# Mutational Analysis of a Nanobody Against Bacterial Hypoxanthine Phosphoribosyltransferase

The target was a bacterial hypoxanthine phosphoribosyltransferase, an enzyme of purine salvage, and the binder was a 124-residue nanobody.

Target sequence: MTGFDFATEVISAEDLASRVAELGAAISEDYRGRDPVFVVVLKGSFPFAADLVRHVDFPAEVDFMLLNRFGEGGRVGIAMDLSVPVFDRDVIIVEDVIDTGLTLKVLLRMMRDRGAASVATVALFDKIRRRIADVAIDYRGFEVGDEYLVGYGLDWKGLYRNLPSVWAFLDHDAFVHDPGILADALWG

Starting nanobody: QVQLQESGGGLEQAGDSLRLSCAASGLTIRLYVMGWFRQAPGKEREFVAYISAGDGSTYYTNSVKGRFTISRDNAKNTVYLQMNSLKPEDTAVYYCAREYVSRRLESESNYAYWGQGTQVTVSS

A model of the two together, with the target as the first chain:
Amino acid sequence: MTGFDFATEVISAEDLASRVAELGAAISEDYRGRDPVFVVVLKGSFPFAADLVRHVDFPAEVDFMLLNRFGEGGRVGIAMDLSVPVFDRDVIIVEDVIDTGLTLKVLLRMMRDRGAASVATVALFDKIRRRIADVAIDYRGFEVGDEYLVGYGLDWKGLYRNLPSVWAFLDHDAFVHDPGILADALWG
Amino acid sequence: QVQLQESGGGLEQAGDSLRLSCAASGLTIRLYVMGWFRQAPGKEREFVAYISAGDGSTYYTNSVKGRFTISRDNAKNTVYLQMNSLKPEDTAVYYCAREYVSRRLESESNYAYWGQGTQVTVSS
Repeated sequence: MTGFDFATEVISAEDLASRVAELGAAISEDYRGRDPVFVVVLKGSFPFAADLVRHVDFPAEVDFMLLNRFGEGGRVGIAMDLSVPVFDRDVIIVEDVIDTGLTLKVLLRMMRDRGAASVATVALFDKIRRRIADVAIDYRGFEVGDEYLVGYGLDWKGLYRNLPSVWAFLDHDAFVHDPGILADALWG
Repeated sequence: QVQLQESGGGLEQAGDSLRLSCAASGLTIRLYVMGWFRQAPGKEREFVAYISAGDGSTYYTNSVKGRFTISRDNAKNTVYLQMNSLKPEDTAVYYCAREYVSRRLESESNYAYWGQGTQVTVSS
């Protein structure tokens, strides 16, 4: 048992590595002989994307996008845009978590408007019960519940992205009052 | 290596109950959607039930709703199918499987790591 009264480890580093390898293998099978561009949506996706693309067994381009989100309702700005054109390219969007799907809907529309030949999505975590937008996830890592998750790129107030595993909050108010509570317990 | 092993099949009479088990090794079943399928003689494999990873929600094909219950024991890393009020048309080889990478969970093409199957025979 790995945990504290306020948080528990829910996905081990080993289970993450095993699943990411499976996702990479599935993408490799489906895209062999094509020339996809992985569009990584920062910041939370960075560890997932780094591990995922190294399981792709052919040359592929990797590029990055950083978004600003403004309130609820899926308004999205671009803080850092792609450096690679996507016209007539097979695009694979890499996301850490899809919950409402509103941001993903905007991204799918954007890639199509830029003339991508195809657009697919790989997401490490699917919060399907929170889904509002009618979007599909073509490669799904794990279906997860409503708990707040940190680790493996996922953060709280900028903390915990560098945890090697995924932890769920058991006492959300504890993290609101002391954002570093888990860091103190693990590294303190 | 991922392995799934079904057990608990047998010969039953209509109206009887039977519980199937699917023991997993090499994977943590808590993290995945797990499903049961069945294949009657001369027919294609068909969906029976699945259990979600997140909140543990269950789904059933119409012909078994109210009679079958899918469940899992995370401590034993085992999935179960409780089959009550058995009918002759439930006669089939029953397979468990783990979800693949897509969300179409009623289609066998969206599952991987199939077990060898366990025979259930229901006489009238």

The site on the target comprised strand residues V10 and I11, a helical face from D15 to E29, helical residues I128 and R129, and the loop from I137 to G145. Numbering is sequential along each chain and follows no antibody scheme.

All structures and effects on binding described here came from computation, not experiment. Each candidate was made from, and compared with, the best design so far, termed the parent sequence. Mutations always refer to the nanobody.

## 1. L31D/Y100Q/Y113I

In CDR1, L31 lay against target I11, D15 and F142. In CDR3, the Y100 backbone hydrogen-bonded to target R19, and Y113 to target E22. Computed binding went down sharply, and no reliable complex was obtained. Aspartate probably suited neither the hydrophobic patch nor the acidic D15, although both lost tyrosines may also have mattered.

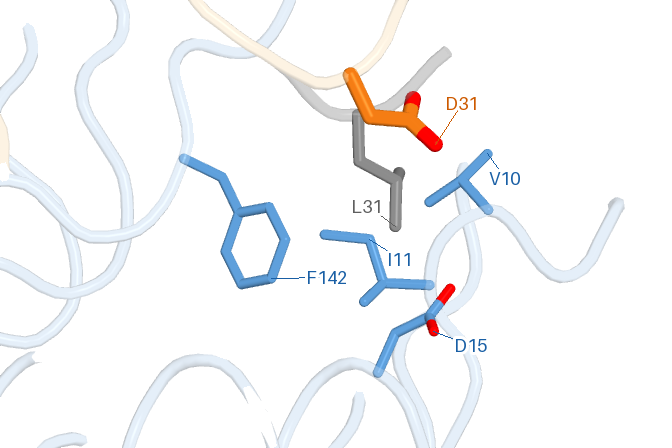
L31D beside target V10, I11, D15 and F142, with the old side chain gray, the new one orange and target residues blue. Dashes in these pictures mark polar contacts in a single prediction; the description keeps to bonds found in a majority of the models.

## 2. D55Y/A112I

D55 in CDR2 formed a salt bridge with target R129 but sat near the like-charged target E143, while A112 in CDR3 made no stable contact. The candidate ranked higher and became the parent sequence. Y55 rested on target R129, G145 and D146, hydrogen-bonding to the side chain and backbone of D146. Broader contact and less repulsion may have helped, but I112, though also off the interface, could have contributed indirectly.

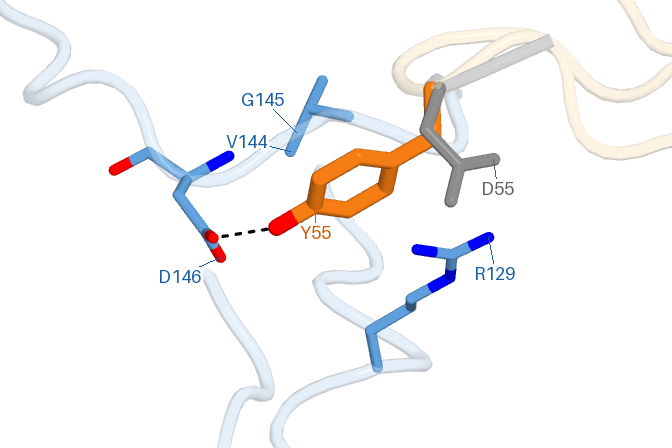
D55Y with target R129, V144, G145 and D146.

## 3. L31F/S57T

L31 contacted target I11, D15 and F142, whereas S57 in CDR2 had no lasting contact in this parent. The result was a large predicted loss. F31 reached target V10, I11, F142 and V144 and made a backbone hydrogen bond with E143, while T57 only grazed target R129. However, binder T28 and R30 lost their hydrogen bonds to target D15 and V10, suggesting that the larger ring displaced CDR1.

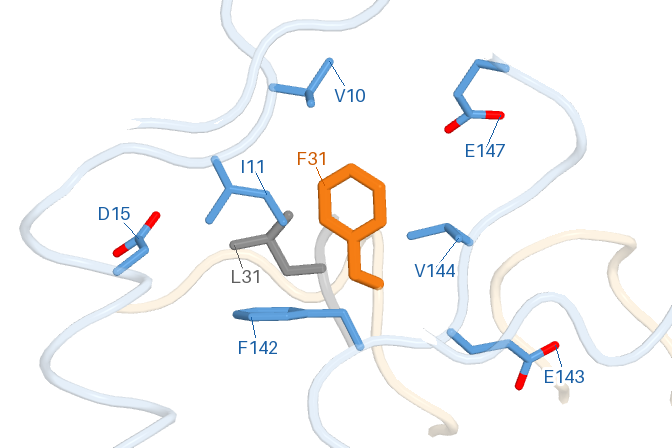
L31F among target V10, I11, D15, F142 and V144.

## 4. Y55L/Y100V

Y55 engaged target R129, G145 and D146, and Y100 touched target A26 besides bonding to R19 through its backbone. Predicted affinity fell steeply, and the nanobody could not be placed with confidence. Leucine cannot reproduce the side-chain hydrogen bonds of Y55, and the short, branched valine may have fitted poorly against the target helix.

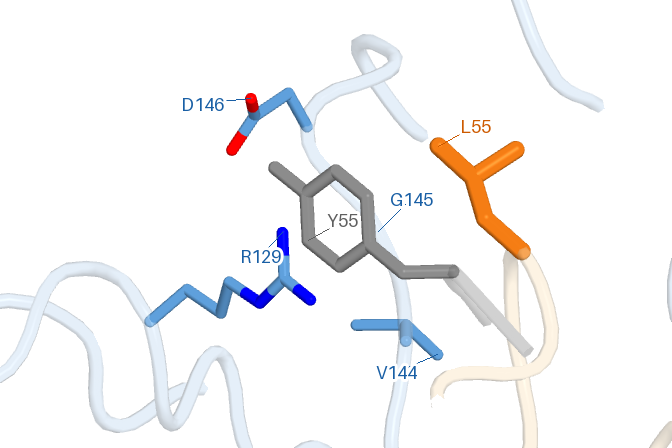
Y55L, with the variant laid onto the parent's pose, near target R129, G145 and D146.

## 5. Y55D/N110G

This candidate restored aspartate in place of Y55, the partner of target R129, G145 and D146, and replaced N110, a CDR3 residue without steady contacts. Computed binding went up, and both mutations were carried forward. D55 lay against target I128 and R129, and binder L31, S52 and A53 gained hydrogen bonds to target E143, although T28 and L31 left target D15.

The new parent differed from the start only by N110G/A112I. Since neither residue held the target, their joint benefit was presumably indirect, perhaps through the conformation of CDR3.

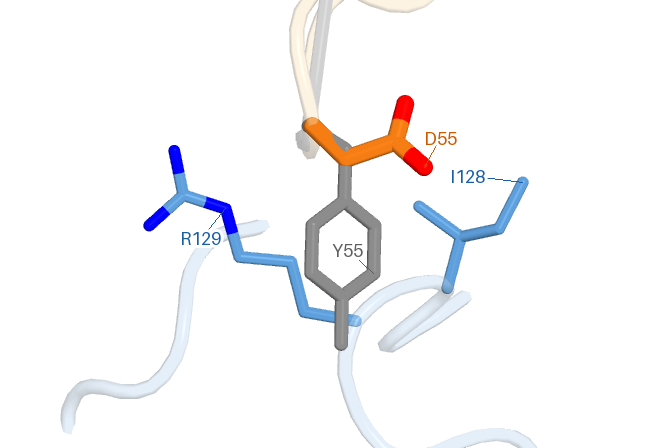
Y55D, with the old binder laid onto the new pose, beside target I128 and R129.

## 6. G54S/E99R/Y100F

The backbone of G54 in CDR2 bonded to target R129 and E143, and E99 in CDR3 paired with target R140. Y100 now contacted target R19, E22, A26 and E29. The mutations were predicted to impair binding severely, leaving no dependable pose. Charge reversal opposite R140 was a likely cause, and phenylalanine also lacked the hydroxyl available for bonding to A26 and E29.

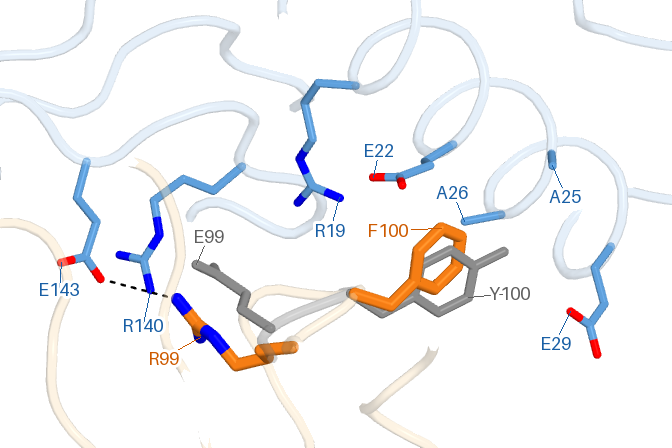
Y100F and E99R with target R19, E22, A26, E29 and R140.

## 7. E99I/Y100F/V101L

These adjacent CDR3 residues bridged two parts of the target: E99 paired with R140, Y100 lay along the helix, and V101 rested on Y139. The candidate ranked far lower and yielded no credible complex. Making this stretch wholly nonpolar removed a charge partner and a hydroxyl, which added hydrophobic bulk apparently could not replace.

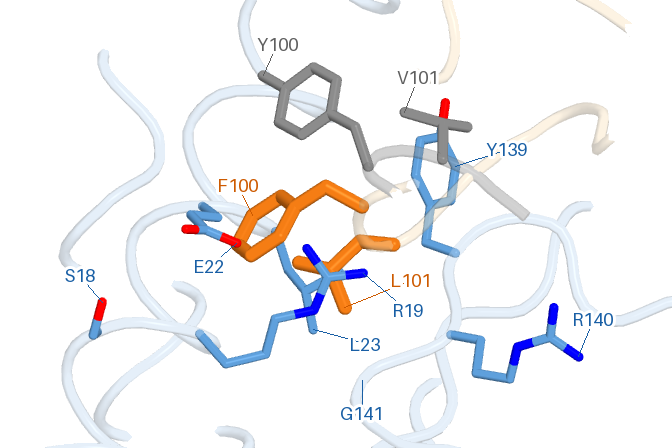
Y100F and V101L, with the variant laid onto the parent's pose, near target R19, E22, L23 and Y139.

## 8. A53R/R104H

A53 in CDR2 hydrogen-bonded through its backbone to target E143, and R104 in CDR3 formed a salt bridge with target D30. Computed binding dropped substantially, and the pose shifted. R53 paired with target E147, H104 had no stable partner, and binder L31 and G54 lost their backbone bonds to E143. The long arginine may have pulled CDR2 out of position, so that its new salt bridge came at a net cost.

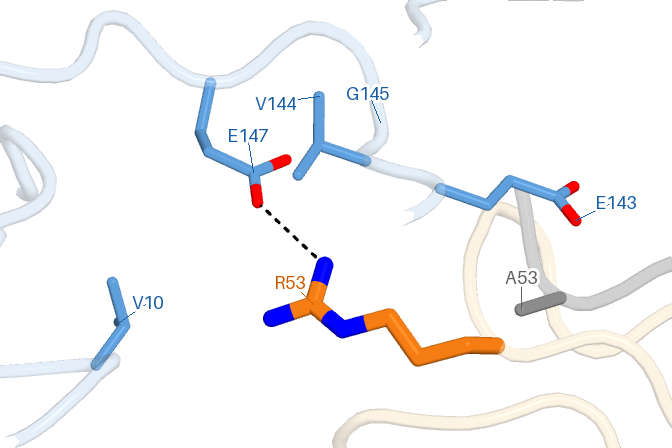
A53R with target E143, V144, G145 and E147.

## 9. Y32D/Y100R/R104K

Y32 in CDR1 lay against target R19 and F142, Y100 spanned the target helix, and R104 paired with target D30. A large predicted loss followed, with no trustworthy pose. Although the new charges at 32 and 100 looked complementary to target R19 and E22, respectively, aromatic packing was probably worth more than those potential ion pairs.

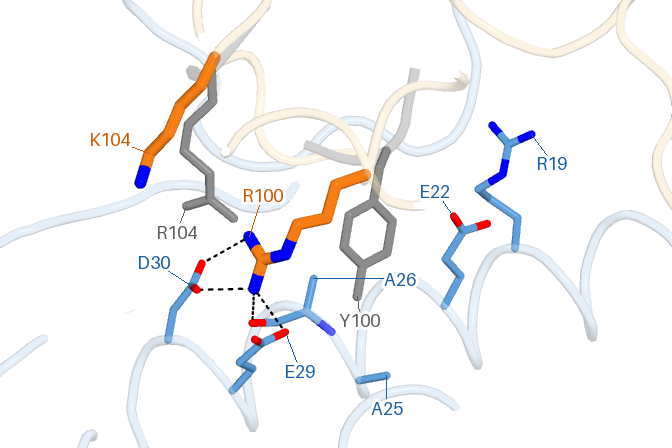
Y100R and R104K with target R19, E22, A26, E29 and D30.

## 10. D55E/S102F/R103S

D55 touched target I128 and R129. In CDR3, S102 hydrogen-bonded to the target backbone at I137, D138 and R140, and R103 formed a salt bridge with target D138. Predicted affinity fell, though not drastically. E55 paired with R129, F102 retained only packing on R140, and S103 stayed on D138 without the ionic bond. Binder L31, S52 and A53 also lost their bonds to target E143, so the added bulk at 55 or 102 may have unsettled the wider fit.

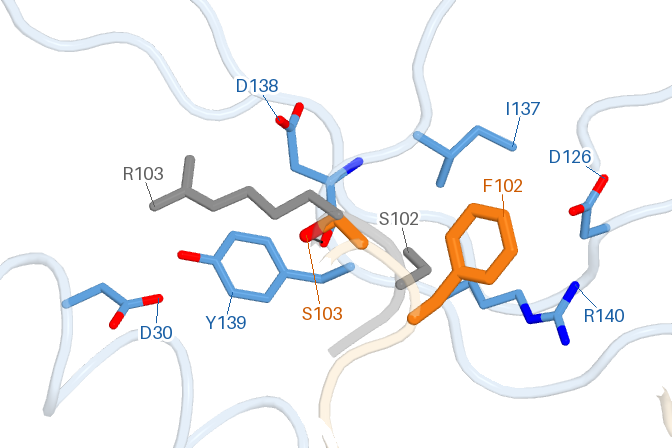
S102F and R103S beside target I137, D138, Y139 and R140.

## 11. Y32V/R98K

Y32 contacted target R19 and F142, while R98 in CDR3 formed a salt bridge with target E22 close to the like-charged R19. This candidate ranked much lower. K98 kept both electrostatic relationships, but V32 no longer held the target. The missing ring was therefore the likelier cause, although it was not tested alone.

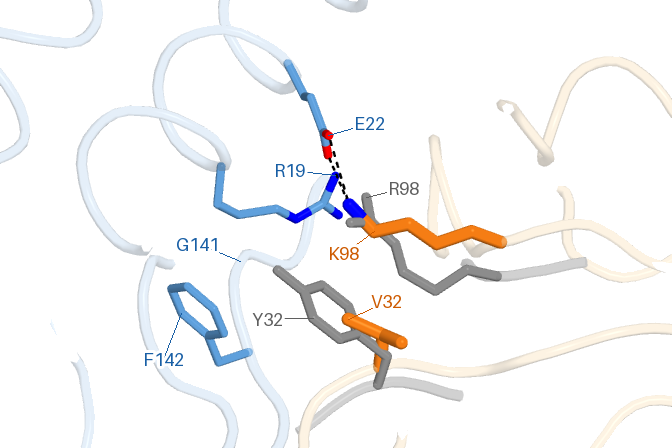
R98K and Y32V with target R19, E22, G141 and F142.

## 12. L31V/S52R/E99D

L31 contacted target I11, F142 and the E143 backbone, S52 in CDR2 hydrogen-bonded to E143, and E99 paired with target R140. Computed binding went down markedly. V31 preserved the contacts of leucine, and R52 formed a salt bridge with E143, albeit near R140. D99 switched to target R19, while Y100 lost its bonds to target R19 and E29. The shorter acid may have failed to reach R140 and thereby rearranged CDR3.

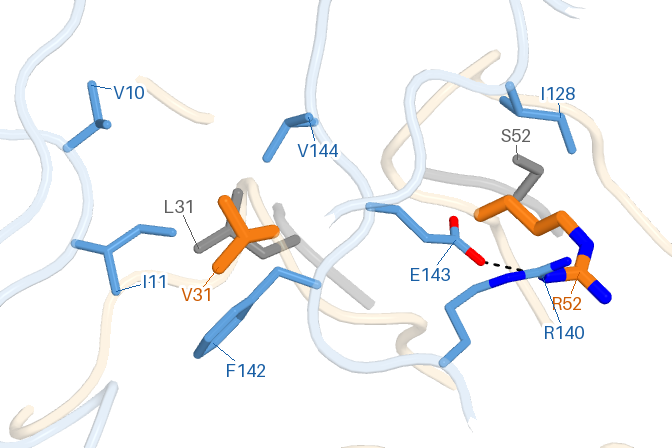
L31V and S52R with target I11, I128, R140, F142 and E143.

## 13. Y32V/Y100V

Y32 rested on target R19 and F142, and Y100 engaged the target helix from R19 to E29. Replacing both was predicted to impair binding greatly. Neither valine kept a steady contact, the pose moved, and binder S102 lost hydrogen bonds to target I137 and D138. The two rings thus seemed to help orient the whole nanobody.

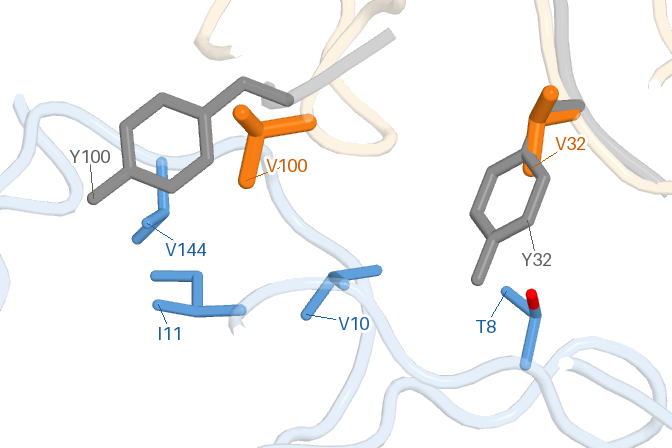
Y100V and Y32V, with the old binder laid onto the new pose, and target T8, V10, I11 and V144.

## 14. S52R/G54A/S102G

S52 bonded to target E143, the G54 backbone to target R129 and E143, and S102 to the target backbone at I137, D138 and R140. Predicted affinity rose, and this candidate became the parent sequence. R52 formed a salt bridge with E143 and lay against target I128, despite the nearby R140. A54 kept the backbone bond to E143 and added packing on I128, E143 and V144, while G102 scarcely contacted R140. Binder T28 and L31 returned to target D15.

A closer fit around E143 plausibly outweighed the lost serine bonds, though no single mutation could be credited. The reappearance of S52R suggested that candidate 12 had suffered from its other mutations or their combination.

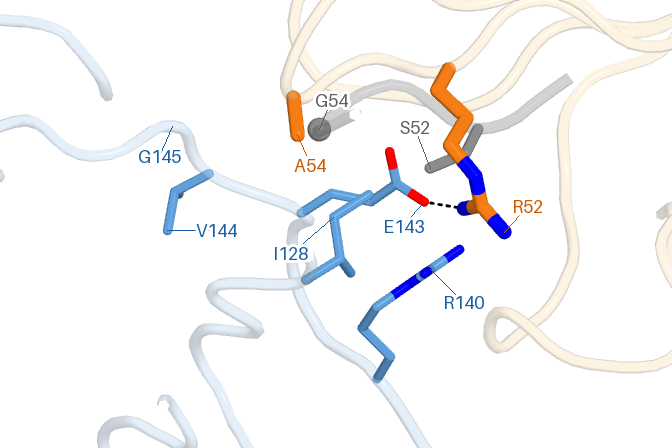
G54A and S52R with target I128, R140, E143 and V144.

## 15. Y32R/S57R

Y32 still lay against target R19 and F142, and S57 now hydrogen-bonded to target R129. The outcome was a large predicted loss, without a well-defined complex. Each mutation put a positive charge beside a target arginine, so repulsion probably compounded the removal of the aromatic ring.

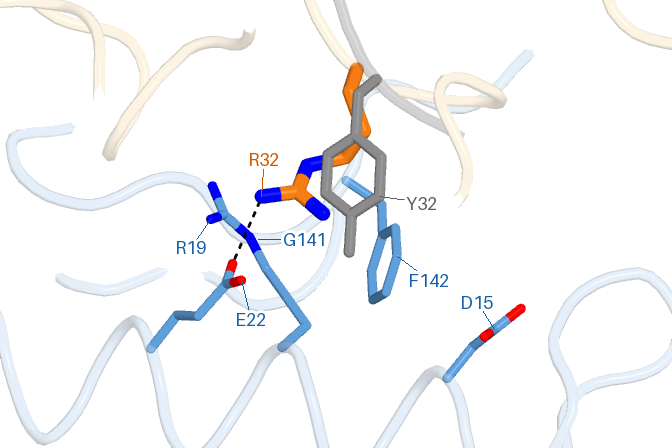
Y32R near target D15, R19, E22 and F142.

## 16. D55W/Y100L

D55 formed a salt bridge with target R129, and Y100 contacted target R19 and A26. The candidate ranked far below its parent. W55 covered target R129, G145 and D146 but lacked the hydrogen bonds once made by Y55, and L100 kept only the backbone bond to R19. Binder V33 and A53 lost their packing on target E143, and R52 on target I128. Tryptophan may have crowded CDR2 while leucine left the helix poorly covered.

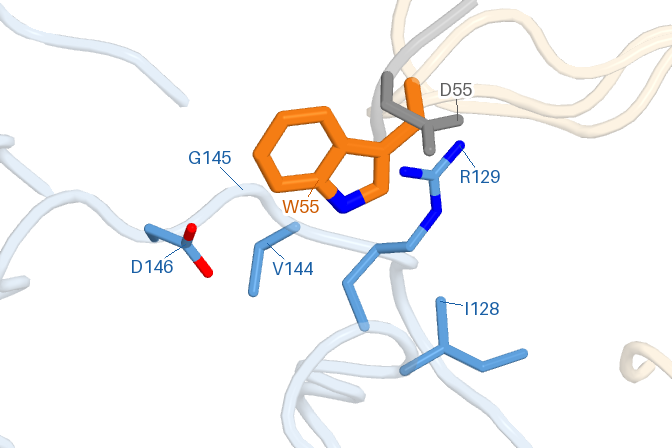
D55W with target I128, R129, G145 and D146.

## The resulting design and what the predictions favored

Candidate 14 was the best design overall. Carrying S52R/G54A/S102G/N110G/A112I, it ranked far higher than the starting nanobody and had a confidently modelled interface.

Final nanobody: QVQLQESGGGLEQAGDSLRLSCAASGLTIRLYVMGWFRQAPGKEREFVAYIRAADGSTYYTNSVKGRFTISRDNAKNTVYLQMNSLKPEDTAVYYCAREYVGRRLESESGYIYWGQGTQVTVSS

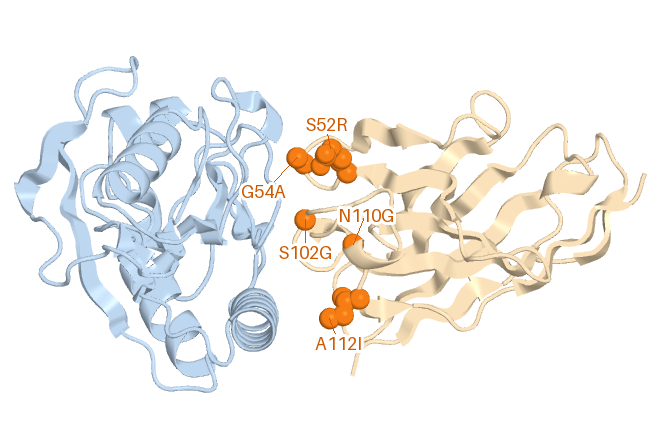
The whole final complex, with the target pale blue, the binder pale orange and side chains that differ from the start shown as orange spheres.

Because mutations were always combined, preferences at individual positions remained inferences. The predictions favored leucine at binder position 31 against target I11 and F142, with tyrosines at 32, against target R19 and F142, and at 100, along the target helix. Every candidate that replaced one of these residues ranked far lower. The same held for E99, whose charge and length appeared suited to target R140. Binder R98 and Y113 engaged target E22, and V101 rested on target Y139.

Around target I128 and E143, the predictions favored arginine at binder position 52 together with small residues at 53 and 54. Aspartate or tyrosine could serve at 55 beside target R129, and glycine was accommodated at 102. The off-interface pair G110 and I112 was also preferred. The changes to avoid were loss of either central tyrosine, positive charge directly facing target R19 or R129, charge reversal opposite target R140, and bulky side chains that gained local contacts while displacing their loop.